Student: The target is a DUF427 domain-containing protein from leotiomyceta: MPHVTATFNGKVIAEAEKWEYVEGNIYFPPDSVDQSVLSKSRLTTSCPWKGMASYYNINVDGKEAQDAAWYYPEPLTDKAAPIKDHVAFCR

The starting nanobody is: QVQLQESGGGLVQAGGSLRLSCAASGSVTRFDGMGWYRQAPGKQREFVAISIGGRTYYAGSVKGRFTISRDNAKNTVYLQMNSLEPEDTAVYYCNVNVGIIHYWGQGTQVTVSA

Backbone model:
């Protein structure tokens, strides 16, 4: 399992040795994410088996990406349980 | 599911050449960038070269001596290192990315003796 990072505006905002890979997205464990660059967004979306996704905006040194990360606080199915609270990032 | 297999590191005399390879495999079949970083003992990891968007970019310290290339059909990136100097001694890491997500290899040691 390779080491992965997520980088925004020159800063590493997530870094993990272990992660989940679901439907083409890396899901970072919550303790591997720099929470200081995230702010809650009002956006939510729904997946029939993962449940409701909540979104973050990312802000690093004044550069902002709106709705650029998401997570599932309440996974809908047991199959989705491994990604509870894990953070995925938009391209 | 991305697996990175690096090869080509080793010991070489100053003035010599090495060719590094990194093959990416798994469910991801396309990468935006494929490149190389290095880390010498006691130093921060530094950029070496990247192939992205049909273009190549190099750190100033290796420009003219190192050549990056990639084979998208094999998902493999190469680093041809010529005119090696002892200062090039480092662990060389393969890095590939899709958007802001970067995958890192385990690294391959390059040692250049005087």
């Amino acid at each position: 399992m390779p080491h992965v990072t997520a980088t925004f505006n020159g800063k590493v905002i997530a870094e993990a040795e272990k992660w989940e890979y679901v439907e083409g997205n890396i899901y970072f464990p919550p303790d591997s994410v720099d929470q200081s660059v995230l702010s809650k967004s009002r956006l939510t979306t729904s997946c029939p088996w993962k449940g409701m996704a909540s979104y973050y905006n990312i802000n690093v040194d004044g550069k902002e990406a709106q709705d650029a990360a998401w997570y599932y606080p309440e996974p809908l199915t047991d199959k989705a349980a491994p990604i509870k609270d894990h953070v995925a990032f938009c391209r | 599911q991305v697996q990175l297999q690096e090869s080509g590191g080793g010991l070489v005399q100053a003035g010599g050449s090495l060719r590094l390879s990194c093959a990416a495999s798994g469910s991801v079949t396309r990468f935006d960038g494929m490149g190389w970083y290095r880390q010498a003992p006691g130093k921060q990891r530094e950029f070496v070269a990247i192939s992205i968007g049909g273009r190549t970019y190099y750190a100033g310290s290796v420009k003219g001596r190192f050549t990056i290339s990639r084979d998208n059909a094999k998902n493999t990136v190469y680093l041809q290192m010529n005119s090696l100097e002892p200062e090039d001694t480092a662990v060389y890491y393969c890095n590939v990315n899709v958007g802001i997500i970067h995958y890192w290899g385990q690294g391959t040691q390059v040692t250049v003796s005087a």

How does it sit?

Tutor: Numbering each chain sequentially, without an antibody scheme, binder His102 and Ile100 in CDR3 and framework Trp104 form backbone hydrogen bonds with target Thr5, Thr7 and His3, respectively. Binder Ile100, Ile101 and Tyr103 lie against hydrophobic target residues. In CDR1, Val28 meets target Tyr21 and Asp32 forms a salt bridge with target Arg91. Every structure and outcome here is computed, not measured.

Student: One mutant changes aspartate 32 to arginine, isoleucine 100 to methionine and tyrosine 103 to arginine. The originals touch target Arg91, Ala6/Phe89 and Val4/Ile26, respectively. Is that deleterious?

Tutor: Yes, severely, in the prediction, and no reliable pose emerges. Arginines facing a positive charge and a hydrophobic patch are plausible culprits.

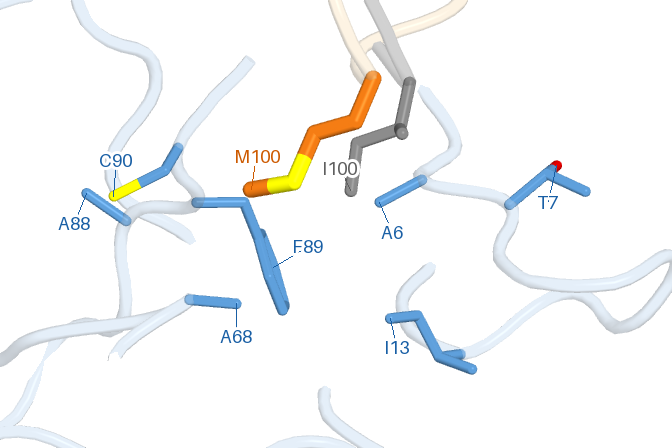
Isoleucine 100 to methionine, overlaid on the earlier pose near target Ala6 and Phe89, with the old side chain gray, the new orange and the target blue. Only one of the repeated predictions is pictured each time, with dashes for its possible hydrogen bonds; the text counts only contacts that most of the models share.

Student: Do isoleucine 100 to methionine, isoleucine 101 to tyrosine and histidine 102 to tyrosine improve binding? The originals contact target Phe89, Phe28 and Thr5, respectively.

Tutor: No, predicted binding falls sharply, and placement is uncertain. Together they may crowd the paired backbones.

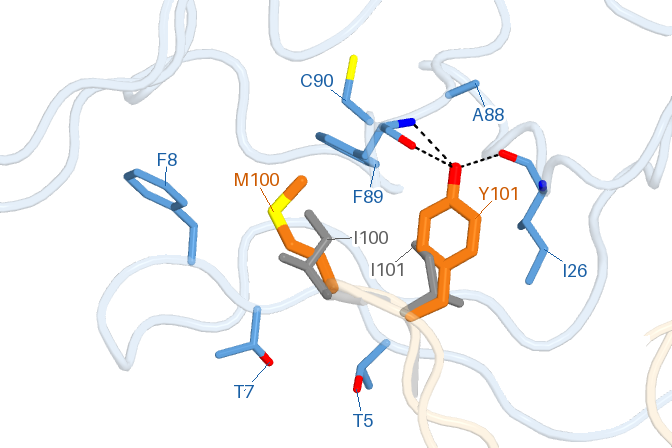
Isoleucine 100 to methionine and isoleucine 101 to tyrosine, near target Ile26 and Phe89.

Student: Valine 98 and glycine 99 graze target Arg91. True or false: valine 98 to threonine, glycine 99 to alanine and isoleucine 100 to proline weaken binding.

Tutor: True, it is modelled as much weaker, with no dependable pose. Proline lacks an amide hydrogen, which could disrupt pairing with target Thr7.

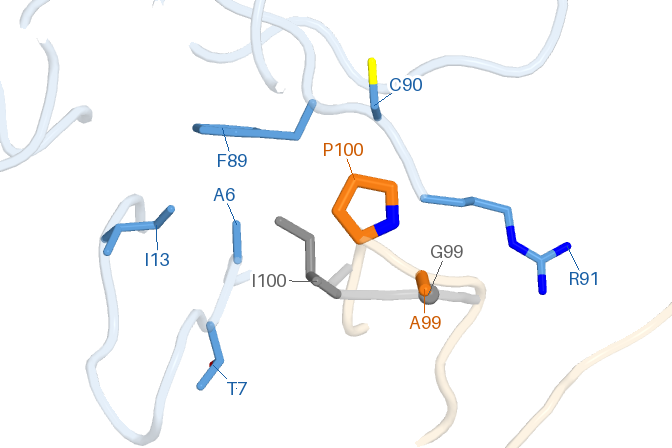
Isoleucine 100 to proline and glycine 99 to alanine, overlaid on the earlier pose near target Thr7 and Arg91.

Student: Tyrosine 103 rests on target Val4 and Ile26. Is tyrosine 103 to isoleucine deleterious?

Tutor: No, it is predicted to be highly advantageous, and becomes the running best. Isoleucine keeps both contacts and adds target Pro2, so its compact, branched shape probably fits this patch better.

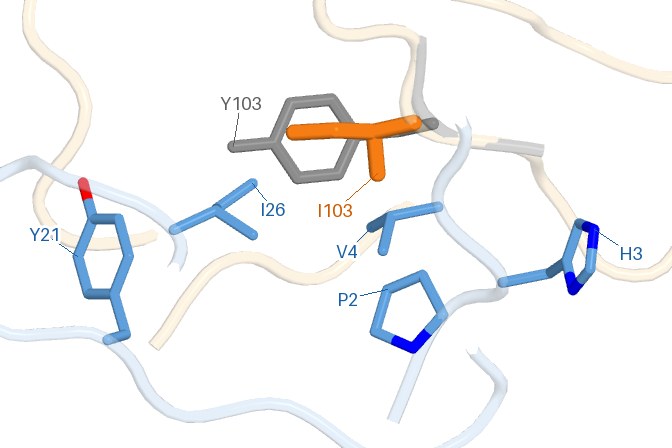
Tyrosine 103 to isoleucine, near target Pro2, Val4 and Ile26.

Student: Aspartate 32 and valine 98 now both contact target Arg91. Do aspartate 32 to leucine and valine 98 to tyrosine help?

Tutor: No, computed binding drops. Tyrosine still meets that arginine, but leucine cannot form the salt bridge, a likely cost.

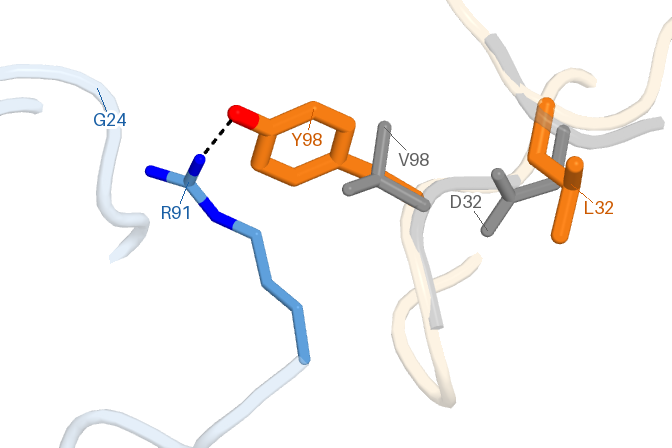
Valine 98 to tyrosine and aspartate 32 to leucine, near target Gly24 and Arg91.

Student: True or false: isoleucine 100 to asparagine and histidine 102 to tryptophan, where the backbone pairs with target Thr7 and Thr5, weaken binding.

Tutor: True, greatly, by prediction, and no trustworthy pose remains. Polar asparagine may poorly suit target Ala6 and Phe89, though tryptophan could contribute.

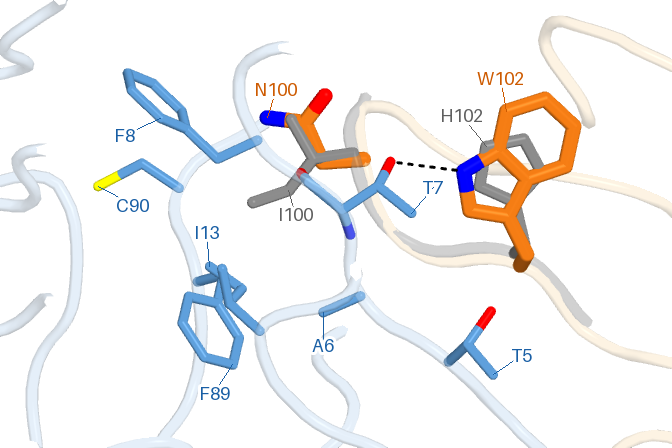
Isoleucine 100 to asparagine and histidine 102 to tryptophan, near target Thr5, Thr7 and Phe89.

Student: Threonine 29 has no stable contact, while isoleucine 103 covers target Pro2, Val4 and Ile26. Are threonine 29 to serine and isoleucine 103 to tyrosine deleterious?

Tutor: Yes, the predicted loss is large. Binder Ser27 gains a hydrogen bond to target Tyr21, but position 103 loses target Pro2 and binder Ile101 loses target Phe89. Restoring tyrosine probably undoes the better fit.

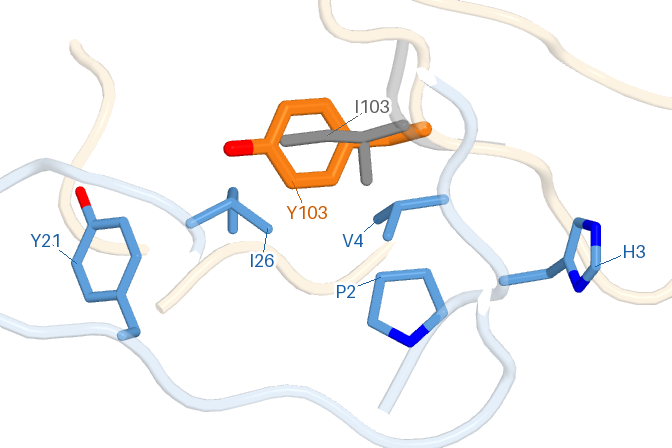
Isoleucine 103 to tyrosine, near target Pro2, Val4 and Ile26.

Student: Serine 27 brushes target Tyr21. Do serine 27 to leucine and isoleucine 103 to serine improve binding?

Tutor: No, expected binding plunges, with no credible pose. Serine is probably too small and polar for isoleucine's patch.

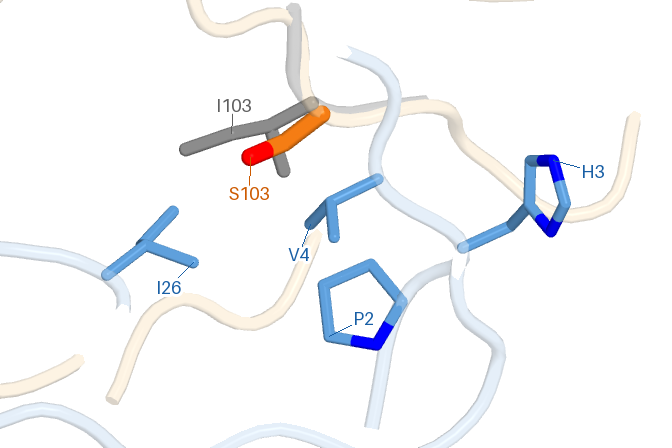
Isoleucine 103 to serine, near target Pro2, Val4 and Ile26.

Student: Isoleucines 100 and 101 both touch target Ala6 and Phe89. True or false: isoleucine 100 to valine and isoleucine 101 to tryptophan weaken binding.

Tutor: True, it is predicted to be far weaker and cannot be placed reliably. Valine may underfill its site, or tryptophan overfill its own.

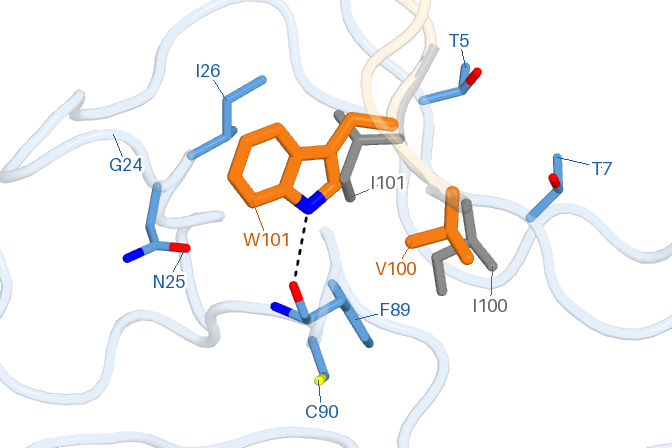
Isoleucine 101 to tryptophan and isoleucine 100 to valine, near target Ile26 and Phe89.

Student: Is isoleucine 103 to valine deleterious, on that same target Pro2, Val4 and Ile26 patch?

Tutor: Yes, predicted binding declines. Valine keeps the first two contacts but loses target Ile26, apparently because it is one carbon shorter.

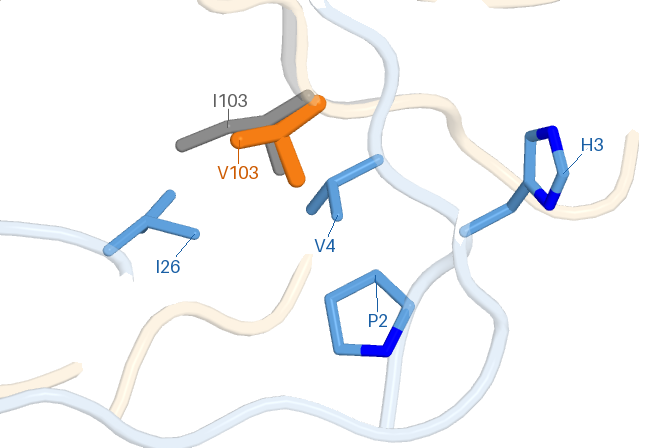
Isoleucine 103 to valine, near target Pro2, Val4 and Ile26.

Student: Do serine 27 to valine, valine 98 to isoleucine and histidine 102 to serine help? The originals meet target Tyr21, Arg91 and Thr5, respectively.

Tutor: Yes, modelled binding goes up, and this becomes the running best. Those contacts persist, while binder Val2 gains target Trp19 and binder Thr29 hydrogen-bonds to target Arg91. The binder may settle more snugly, but no single edit can be credited.

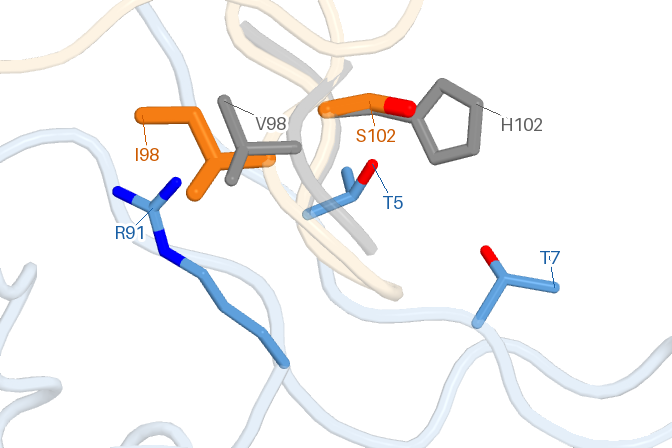
Histidine 102 to serine and valine 98 to isoleucine, near target Thr5 and Arg91.

Student: Arginine 30 only skims target Arg91. True or false: arginine 30 to aspartate weakens binding.

Tutor: True, in the prediction. Despite its opposite charge, aspartate finds no steady partner. Binder Val27 gains a hydrogen bond to target Tyr21, but binder Val28 loses that residue and Thr29 loses target Arg91, suggesting CDR1 shifts.

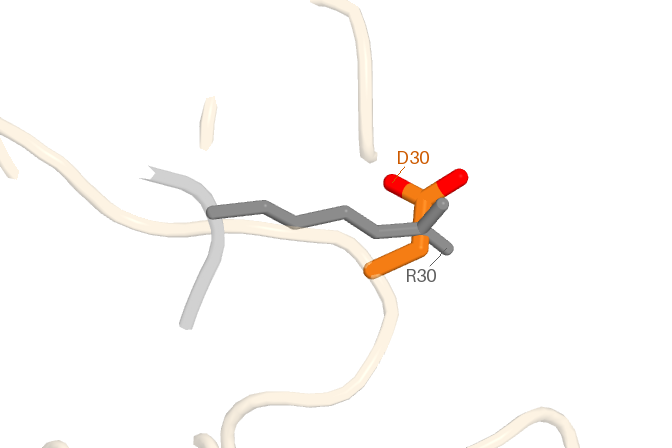
Arginine 30 to aspartate, with the old binder overlaid on the new pose and no target residue close enough to draw.

Student: Are isoleucine 98 to leucine, glycine 99 to proline and isoleucine 103 to leucine deleterious? The first two lie by target Arg91, the third on its hydrophobic patch.

Tutor: Yes, computed binding is lower. Leu98 and Pro99 both contact target Arg91, but Leu103 trades target Ile26 for Trp19. Binder Ile101 also loses target Ile26, which may outweigh the contacts gained elsewhere.

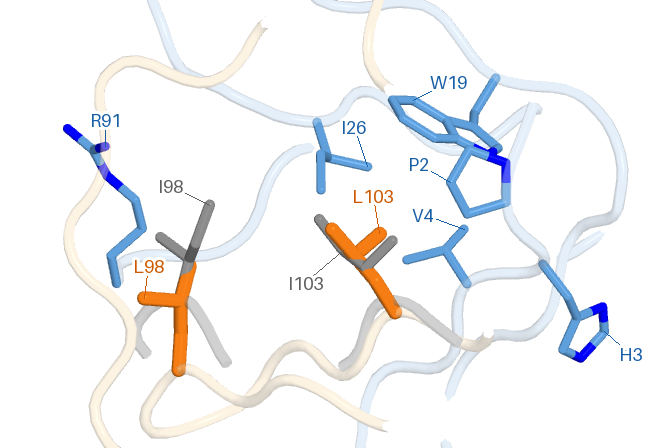
Isoleucine 103 to leucine and isoleucine 98 to leucine, near target Trp19, Ile26 and Arg91.

Student: Do isoleucine 100 to phenylalanine and isoleucine 101 to tyrosine help? The former touches target Ala6 and Phe89, the latter Ile26, Phe28 and Phe89.

Tutor: No, predicted binding is much worse. Phenylalanine reaches target Phe8, Ile58 and Ala68, and tyrosine hydrogen-bonds to the target backbone, while binder Thr29 loses target Arg91. The contacts don't readily explain so large a drop.

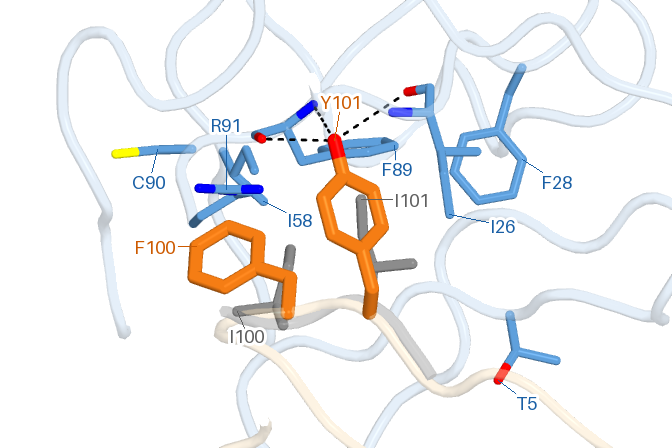
Isoleucine 100 to phenylalanine and isoleucine 101 to tyrosine, near target Ile26, Ile58 and Phe89.

Student: Threonine 29 hydrogen-bonds to target Arg91. True or false: threonine 29 to leucine with isoleucine 103 to tyrosine weakens binding.

Tutor: True, the modelled drop is steep. That bond disappears, binder Val2 loses target Trp19, and binder Val28 loses target Tyr21. Tyrosine touches all three of isoleucine's partners, so its bulk may displace the surrounding binder.

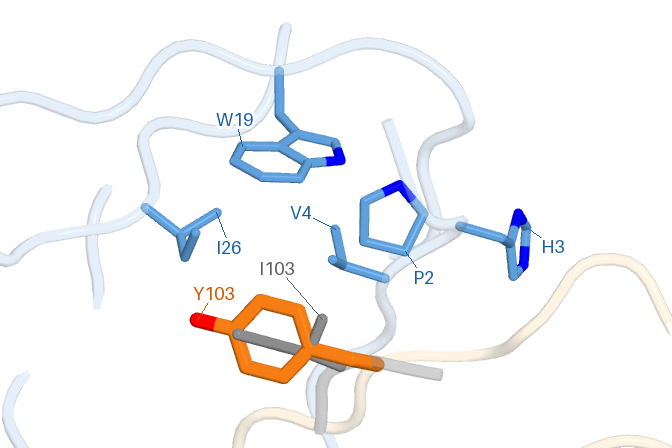
Isoleucine 103 to tyrosine, near target Pro2, Val4, Trp19 and Ile26.

Student: Are glycine 99 to leucine, beside target Arg91, and isoleucine 103 to proline, on the hydrophobic patch, deleterious?

Tutor: Yes, severely, by prediction, leaving no convincing pose. Proline may distort the paired strand, and replacing glycine may restrict the loop.

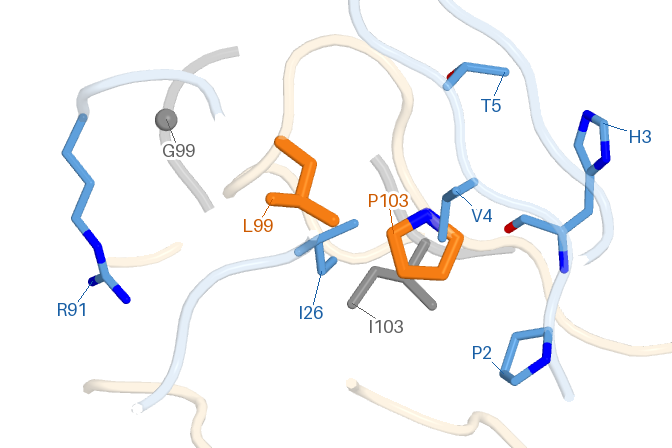
Isoleucine 103 to proline and glycine 99 to leucine, overlaid on the earlier pose near target Val4 and Arg91.

Student: Does isoleucine 100 to alanine, against target Ala6 and Phe89, improve binding?

Tutor: No, predicted binding falls a long way. The backbone bond to target Thr7 survives, but both side-chain contacts vanish. Although binder Ile101 picks up target Ala6, hydrophobic filling at 100 appears essential.

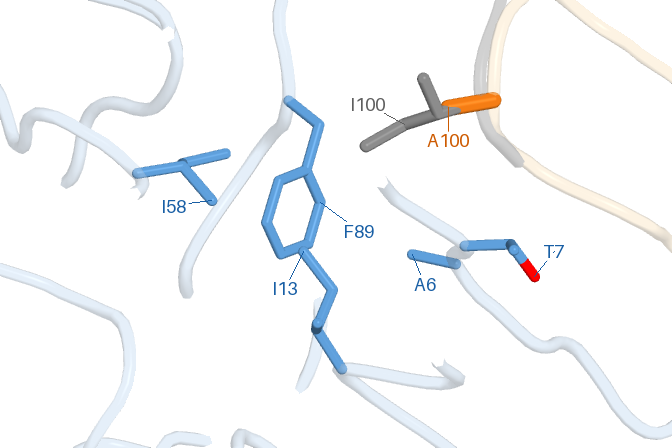
Isoleucine 100 to alanine, near target Ala6, Thr7 and Phe89.

Student: Threonine 29 bonds to target Arg91, while isoleucine 52 in CDR2 has no lasting contact. True or false: threonine 29 to leucine and isoleucine 52 to lysine weaken binding.

Tutor: False, it is predicted to be stronger, and becomes the running best. Neither new residue steadily touches the target, and binder Val28 stops packing against target Tyr21, so contacts don't explain the gain. It does suggest tyrosine drove the loss when paired with Leu29.

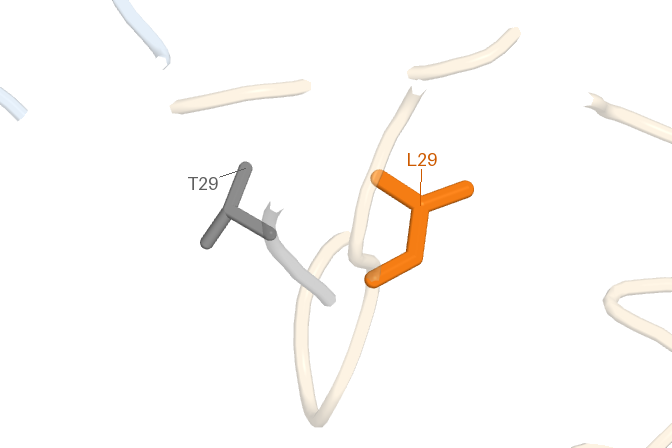
Threonine 29 to leucine, with the old binder overlaid on the new pose and no target residue close enough to draw.

Student: Are serine 102 to asparagine and isoleucine 103 to threonine deleterious? Serine pairs with target Thr5, and isoleucine covers target Pro2, Val4 and Ile26.

Tutor: Yes, the expected loss is large. The backbone bond remains, but threonine misses target Ile26, probably being too short, and brings a hydroxyl to a hydrophobic surface.

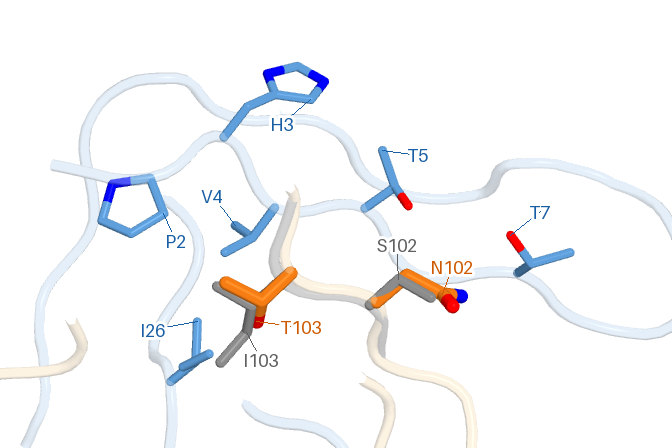
Isoleucine 103 to threonine and serine 102 to asparagine, near target Val4, Thr5 and Ile26.

Student: Which design is best overall?

Tutor: The one carrying Val27, Leu29, Lys52, Ile98, Ser102 and Ile103, with a confidently modelled interface and far better predicted binding than the start: QVQLQESGGGLVQAGGSLRLSCAASGVVLRFDGMGWYRQAPGKQREFVAISKGGRTYYAGSVKGRFTISRDNAKNTVYLQMNSLEPEDTAVYYCNVNIGIISIWGQGTQVTVSA

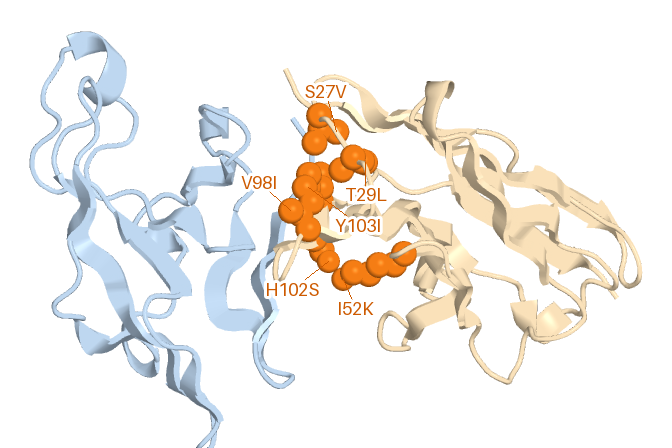
The whole final complex, with the target pale blue, the binder pale orange and side chains that differ from the start as orange spheres.

Student: What does this target want from a binder?

Tutor: The predictions favor backbone pairing of binder positions 100, 102 and 104 with target Thr7, Thr5 and His3, supported by medium-sized, branched hydrophobic side chains. Isoleucine fares best at 103, against target Pro2, Val4 and Ile26, and at 100, against target Ala6 and Phe89. Binder Ile101 covers target Ile26, Phe28 and Phe89, while small serine suffices at 102. Binder Asp32 and Ile98 engage target Arg91, and binder Val2 meets target Trp19 and Tyr21.

The predictions argue against shortening 100 or 103, tyrosine at 103, and aspartate at 30. On evidence from combined edits only, they also disfavor losing the salt bridge, aromatics at 100 to 102, and polar residues or proline at 100 or 103.